A tryptophan is the bulkiest residue in this binding site, a mostly helical surface rich in alanine, leucine and glutamate. The site belongs to a transcriptional regulator from Salipiger abyssi, the target of an 87-residue minibinder. Every structure and outcome described here was computed, and none was measured.

Target sequence, possibly a single domain: MQTLHPDESFGHIVRNLNRLLQRELALRLARHGVSIGQWYVLRVLWLQDGLAQAEIAQRAGIAAPSVAVTLRSLAAERMIVREGHPTDQRKNVVYLTKKARQLEAPCLAAAAEVNAAALSGVAGPEIEQLLVTLGVAQRNLTGGDRADAAEGPQELRPPLTGRP

Starting binder: RFRFRDLSPEDKSYLMDYARSVKRREGGGMSEEDREAEARARDVLARLSSELGGRSADAILAVLAAASKSSADPESALYIFFFFINQ

Modelled complex:
Amino acid sequence: MQTLHPDESFGHIVRNLNRLLQRELALRLARHGVSIGQWYVLRVLWLQDGLAQAEIAQRAGIAAPSVAVTLRSLAAERMIVREGHPTDQRKNVVYLTKKARQLEAPCLAAAAEVNAAALSGVAGPEIEQLLVTLGVAQRNLTGGDRADAAEGPQELRPPLTGRP
Amino acid sequence: RFRFRDLSPEDKSYLMDYARSVKRREGGGMSEEDREAEARARDVLARLSSELGGRSADAILAVLAAASKSSADPESALYIFFFFINQ
């Protein structure tokens, strides 16, 4: 493999791009009073609320103590409430308030704006090819067997999807 | 997961018309053509609600509008839209 200028290395570009995407998203979310940590929890709840904290942590890919801190901040800002579980009143589940429901559209639009700005001037077929190539790279690093391209790639690490 | 290439030609056409409408109306009000394009796109997205994560129609349209404003063309907007909505 040839030695490349840092700006041309795959790993360096991906690391810097991720940093820029996160920064741009955080700036736009802040206009709506939403921190990036809150965003990762809200993303889960907008798809399905009524979840216990452990379920939120699992789906968000975030450690349980960090979710607990974030849920307290969301409650303090009246974005969530906790109620007894429908089938086990000893469990508490998290529901979105009307305030949080109303934040979905502007926050999702903010995230879409960041992605679209990053890909400005790139034609659709090129975007599709980029996403395919990035998907291959992700699968190569997470491992897997010889599943097709729609699933995990060859196994270099235990796959998260659980494909046999 | 539901992708751009899973769209019927008719549904694709309606969503692309909406993307063009968004670009066309920068700074202006909505014409009758723009309202019709939005209504058709909303109907498509409502039929696809379960495939798009059960999100509200307003949230889905906001995402598509955001992708449309920043994209080079309607096809690019749809690729960005479906990539994002499937995250």

The starting binder met the target mainly through its third and fourth helices. Each round applied mutations to the working design, meaning the best binder found up to that point.

## Round 1: A59G/Y79F/Q87F

Binder Ala59 rested against target Glu104 and Ala105, Tyr79 lay on target Gly124 and Glu128 and hydrogen-bonded to the latter, and Gln87 had no stable partner. With the working design as the baseline, A59G/Y79F/Q87F lowered predicted affinity and was dropped. The variant could not be placed reliably on the target. Glycine may have loosened the third helix, but the three effects could not be separated.

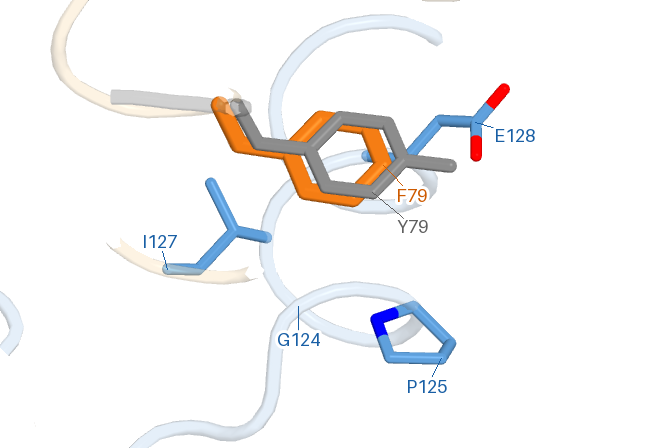
Y79F beside target Gly124, Pro125, Ile127 and Glu128, with the old side chain gray, the new one orange and the target's residues blue. These views use one predicted model apiece and draw its polar contacts as dashes; only those that persist from model to model count as bonds in the text.

## Round 2: Q87N

Q87N shortened the binder's last side chain, which had no lasting hold on the target. The variant was expected to roughly equal the working design in binding and was not kept. Asn87 formed a backbone hydrogen bond with target Arg43, while binder Ala66 lost touch with target Ala112 and Glu113. A bond at a mobile chain end was probably worth little.

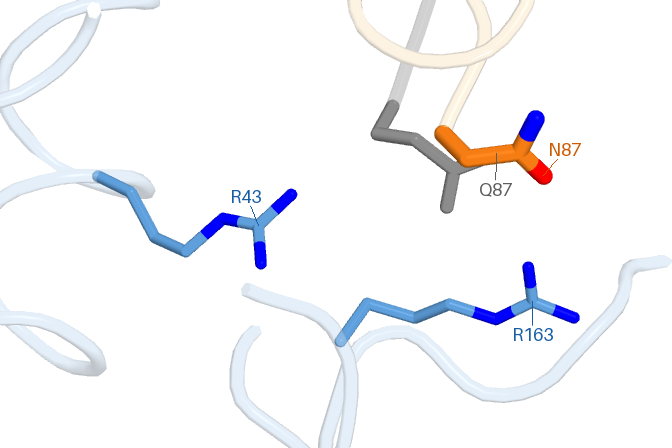
Q87N with target Arg43 and Arg163.

## Round 3: S71A

S71A removed the hydroxyl from a binder loop residue that made no consistent target contact. It was expected to leave the complex essentially unchanged and was set aside. Ala71 found no partner either, suggesting that this position lay outside the interface.

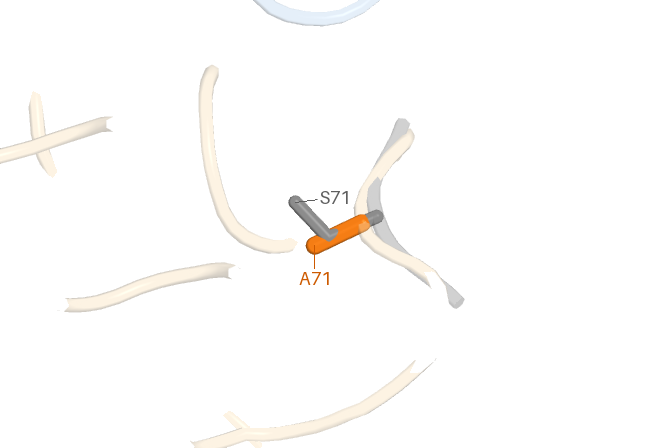
S71A, with no target residue near enough to be drawn.

## Round 4: S70W/F84Y

Binder Ser70 touched target Ala116, and Phe84 sat on target Leu108 and Ala111. For the S70W/F84Y variant, the modelled interface bound about the same, and the working design stayed. Trp70 kept Ala116 and both leaned on and hydrogen-bonded to target Glu113. Tyr84 added target Trp39, Ala112 and Pro164, but binder Ala66 lost Ala112 and Glu113. There was apparently room for larger rings, without a net benefit from this pair.

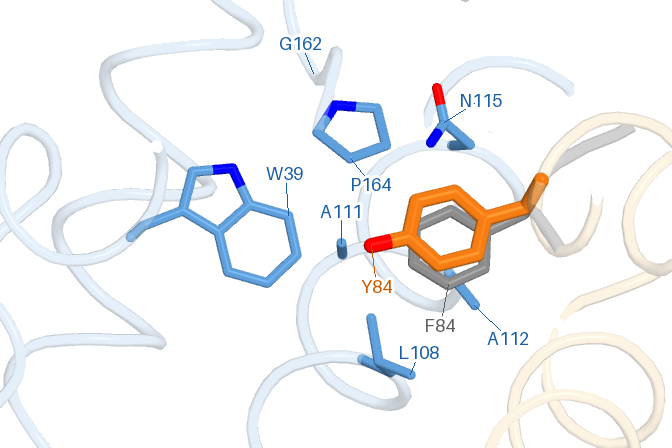
F84Y among target Trp39, Leu108, Ala111, Ala112, Asn115, Gly162 and Pro164.

## Round 5: S70N/E75H/F84G

S70N/E75H/F84G changed the same two contact residues, along with binder Glu75, which had no regular partner. Predicted affinity stayed near baseline, and the mutations were discarded. Asn70 still met target Ala116, His75 grazed target Gly124, and Gly84 held nothing steadily. Elsewhere, binder Ala72 reached target Gly121, while the third helix lost contacts with target Glu104, Ala105 and Glu113. The contacts did not explain why losing a whole phenyl ring cost so little.

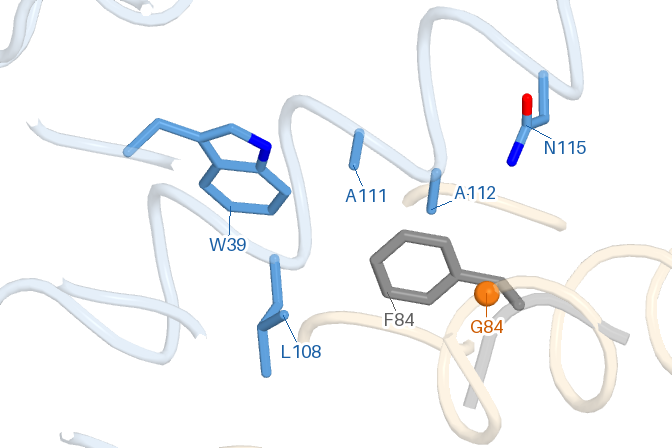
F84G with target Trp39, Leu108, Ala111, Ala112 and Asn115.

## Round 6: E75P/F83H

Binder Glu75 had no firm contact, whereas Phe83 leaned on target Leu131. Given E75P/F83H, the variant was expected to bind about as well as the working design, which was retained. Pro75 only brushed target Gly124, and His83 preserved the Leu131 contact. A smaller, more polar ring seemed sufficient to cover that leucine.

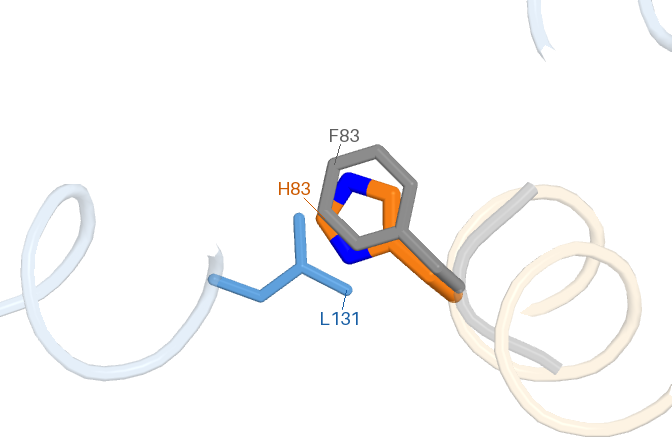
F83H against target Leu131.

## Round 7: R55Y/Y79F

Binder Arg55 formed a salt bridge with target Glu104, and Tyr79 gave its hydrogen bond to target Glu128. R55Y/Y79F was expected to leave the strength of the complex much as it was and was not adopted. Tyr55 lay against target Leu47, Glu104 and Leu108, and Phe79 stayed on Gly124 and Glu128. New hydrophobic packing may have offset the lost polar interactions.

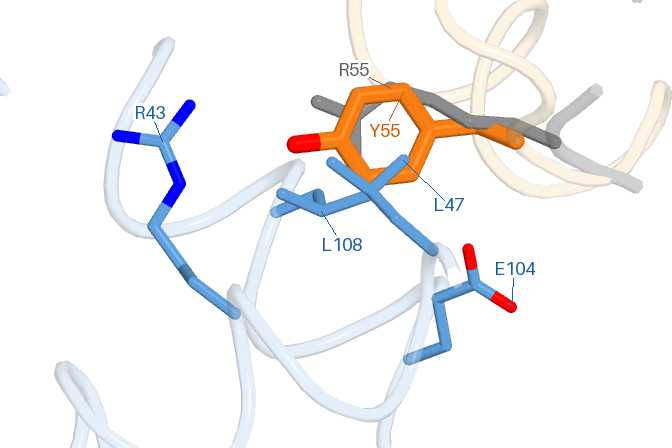
R55Y with target Arg43, Leu47, Glu104 and Leu108.

## Round 8: A66I

Binder Ala66 nestled against target Ala109, Ala112 and Glu113. For the A66I variant, the interface was predicted to bind worse, so alanine remained. No dependable bound arrangement emerged. Helices can approach closely where alanines face one another, and the branched isoleucine probably wedged them apart.

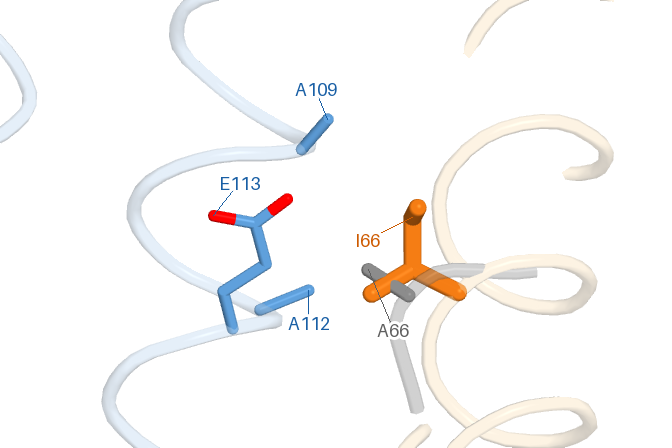
A66I facing target Ala109, Ala112 and Glu113.

## Round 9: Y79R

Y79R replaced the binder tyrosine that covered target Gly124 and hydrogen-bonded to target Glu128. Computed affinity remained about at baseline, and the mutation was not carried forward. Arg79 still touched Gly124 and formed a salt bridge with Glu128. Charge pairs near solvent often repay little more than the cost of shedding water, which may have applied here.

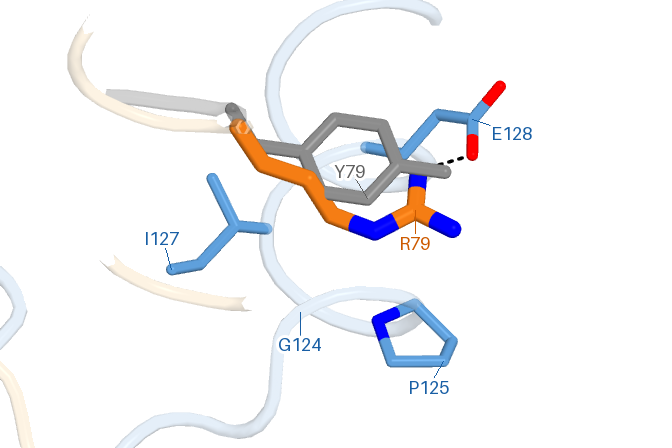
Y79R with target Gly124, Pro125, Ile127 and Glu128.

## Round 10: Y79F

Y79F, now alone, removed the binder hydroxyl that bonded to target Glu128. The variant was expected to roughly match the working design in binding, and tyrosine stayed. Phe79 lay on target Gly124, Ile127 and Glu128, while binder Phe84 gained target Trp39 and Ala66 lost target Ala112. The hydrogen bond thus looked dispensable, and the setback in round 1 more likely involved A59G or Q87F.

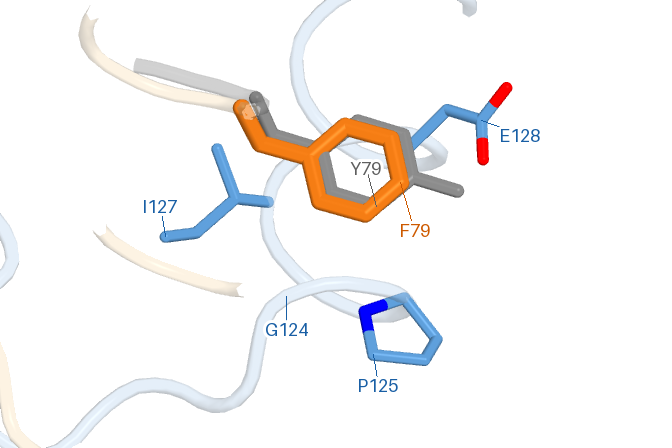
Y79F alongside target Gly124, Pro125, Ile127 and Glu128.

## Round 11: S56E/A66I/F83Y

Binder Ser56 skimmed target Glu104, Ala66 fitted against target Ala109, Ala112 and Glu113, and Phe83 covered target Leu131. S56E/A66I/F83Y was expected to weaken the complex and was rejected. Its position on the target was uncertain. A66I had done the same alone and was the likeliest cause, although Glu56 might also have repelled Glu104.

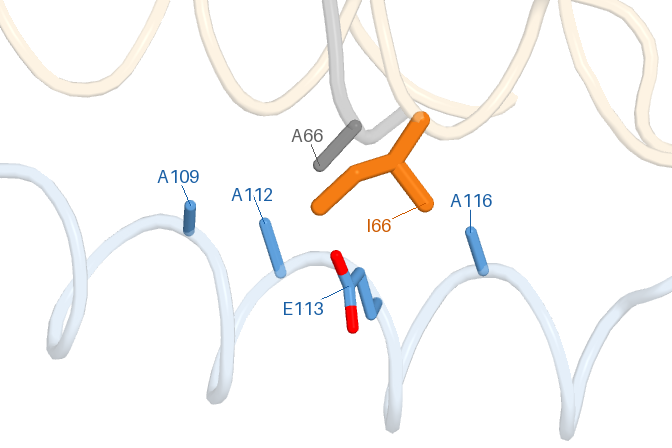
A66I near target Ala109, Ala112, Glu113 and Ala116, with the variant laid onto the earlier design's pose.

## Round 12: D58Q/A62K/E75D

Binder Asp58 only just reached target Ala105, Ala62 sat directly on it, and Glu75 had no steady partner. For the D58Q/A62K/E75D variant, predicted binding was worse, leaving the working design in place. Again no trustworthy complex emerged. A long, charged lysine may have crowded the meeting of two alanines, though it was not tested alone.

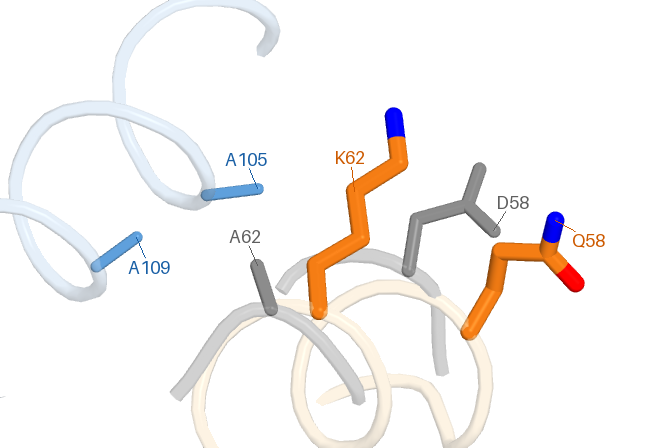
A62K and D58Q near target Ala105 and Ala109.

## Round 13: R55Y/A67V/I80L

Binder Arg55 paired with target Glu104, Ala67 grazed target Ala116, and Ile80 pressed on target Ala116 and Ile127. Against the working design, R55Y/A67V/I80L raised predicted affinity greatly, and the variant took its place. Tyr55 settled on target Leu47 and Leu108, Val67 lightly touched target Ala112 and Ala116, and Leu80 kept the isoleucine's partners. Binder Ser56 gained hydrogen bonds to Glu104 and Phe83 reached target Glu128, while Ala66 lost Ala112 and Glu113.

A better hydrophobic fit was a plausible cause, but no single mutation could be credited. R55Y had brought no gain alongside Y79F in round 7.

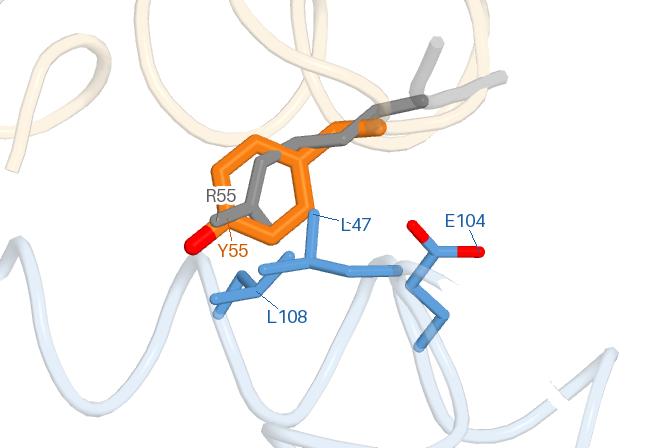
R55Y with target Leu47, Glu104 and Leu108.

## Round 14: S70H

In the new working design, binder Ser70 made only slight contact with target Ala116. Given S70H, the variant was expected to surpass that design in binding, and it was carried forward. His70 rested on target Glu113 and Ala116 and hydrogen-bonded to the glutamate, probably spanning a gap that serine could not. Tryptophan had made similar contacts without a gain in round 4, but with F84Y and in the earlier design, so ring size or context may have mattered.

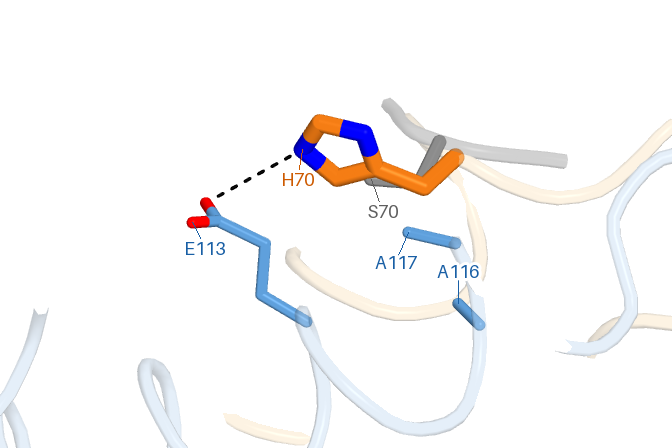
S70H with target Glu113, Ala116 and Ala117.

## Round 15: K23R/A72K

Neither binder Lys23, in the first helix, nor Ala72, in a loop, held the target steadily. K23R/A72K was expected to strengthen the complex and became part of the working design. Arg23 remained without a partner, but Lys72 lay along target Gly121, Val122 and Ala123, and binder Val67 settled onto target Ala116. The lysine's long hydrocarbon stem covering this target loop was the likelier explanation, though the mutations were not separated.

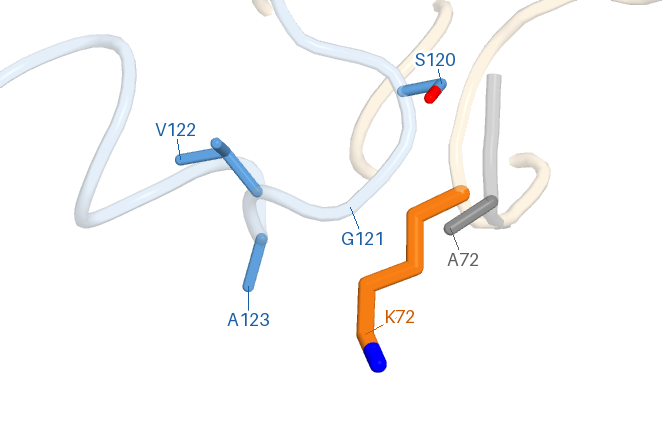
A72K along target Ser120, Gly121, Val122 and Ala123.

## Round 16: Y55L/S56K/A62W

Binder Tyr55 covered target Leu47 and Leu108, Ser56 had a backbone hydrogen bond with target Glu104, and Ala62 met target Ala105. For the Y55L/S56K/A62W variant, the modelled interface bound far worse, and the mutations were dropped. Leu55 retained only Leu108, Lys56 lost its hold, and Trp62 spread over target Ala105, Pro106 and Ala109.

Binder His70 and Leu80 picked up contacts, but Ala59 left Glu104, Val63 left target Ala112, and Ser76 lost its bond to target Val122. Tryptophan may have levered the third helix out of position, compounding the losses in the preceding loop.

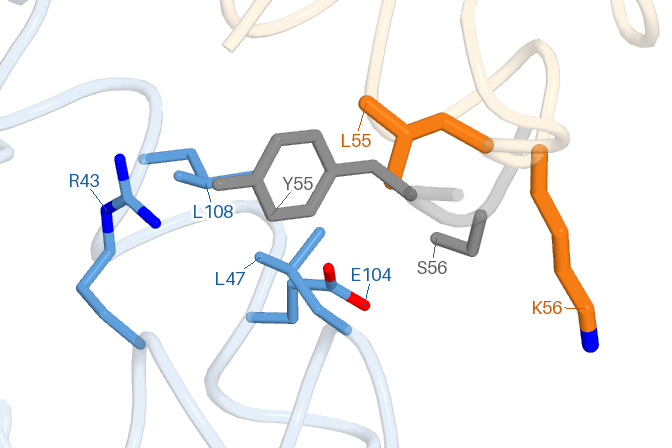
Y55L and S56K with target Arg43, Leu47, Glu104 and Leu108.

## Round 17: R5E/E75A/S76K

Binder Arg5 formed a salt bridge with target Glu128, and Glu75 brushed target Pro125. Ser76 touched target Ala123 and hydrogen-bonded to the backbone of Val122 and Gly124. Relative to the working design, R5E/E75A/S76K sharply lowered predicted affinity and was rejected. Glu5 and Ala75 had no stable contacts, and Lys76 kept only the Val122 bond. Amid other shifts, binder His70 lost its bond to target Glu113 and Val67 left target Ala116. Charge reversal beside Glu128 and a poorer fit against the target loop could both have contributed.

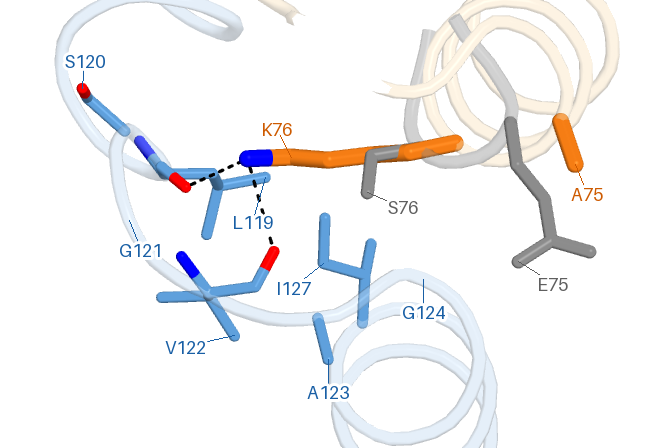
S76K and E75A beside the target stretch from Leu119 to Gly124, and Ile127.

## The final design and the target's preferences

The best design overall came from round 15 and carried K23R/R55Y/A67V/S70H/A72K/I80L. It was predicted to bind far better than the starting binder, with a confidently modelled interface.

Final binder: RFRFRDLSPEDKSYLMDYARSVRRREGGGMSEEDREAEARARDVLARLSSELGGYSADAILAVLAAVSKHSKDPESALYLFFFFINQ

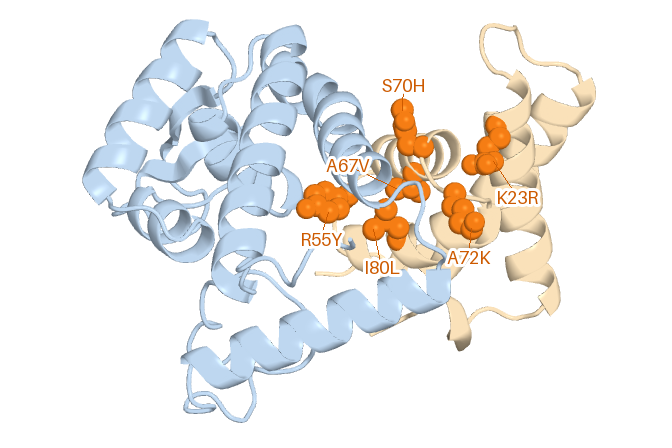
The final complex, with the target pale blue, the binder pale orange and the side chains that differ from the start as orange spheres.

The predictions favored a close, largely hydrophobic fit along the target helix from Glu104 to Ala116. That meant small alanines at binder positions 59, 62 and 66, with moderate aliphatic side chains at Val63, Val67 and Leu80. Tyr55 covered target Leu47 and Leu108, although its benefit was never isolated.

Around this core, the predictions favored histidine at binder position 70 to bond with target Glu113, and a long lysine at 72 along the Gly121 to Ala123 loop. The best design also kept Ser76 for hydrogen bonds to the target backbone, Ser56 against target Glu104, and a positive Arg5 opposite target Glu128. Rings at binder positions 79, 83 and 84 completed the interface but had tolerated substitution in the starting design.

The clearest thing to avoid was bulk at binder position 66, and probably at 62. Glycine at 59, an acid at 5 and lysine at 56 or 76 appeared only in combinations predicted to bind worse, so they remained suspect without being individually responsible for certain.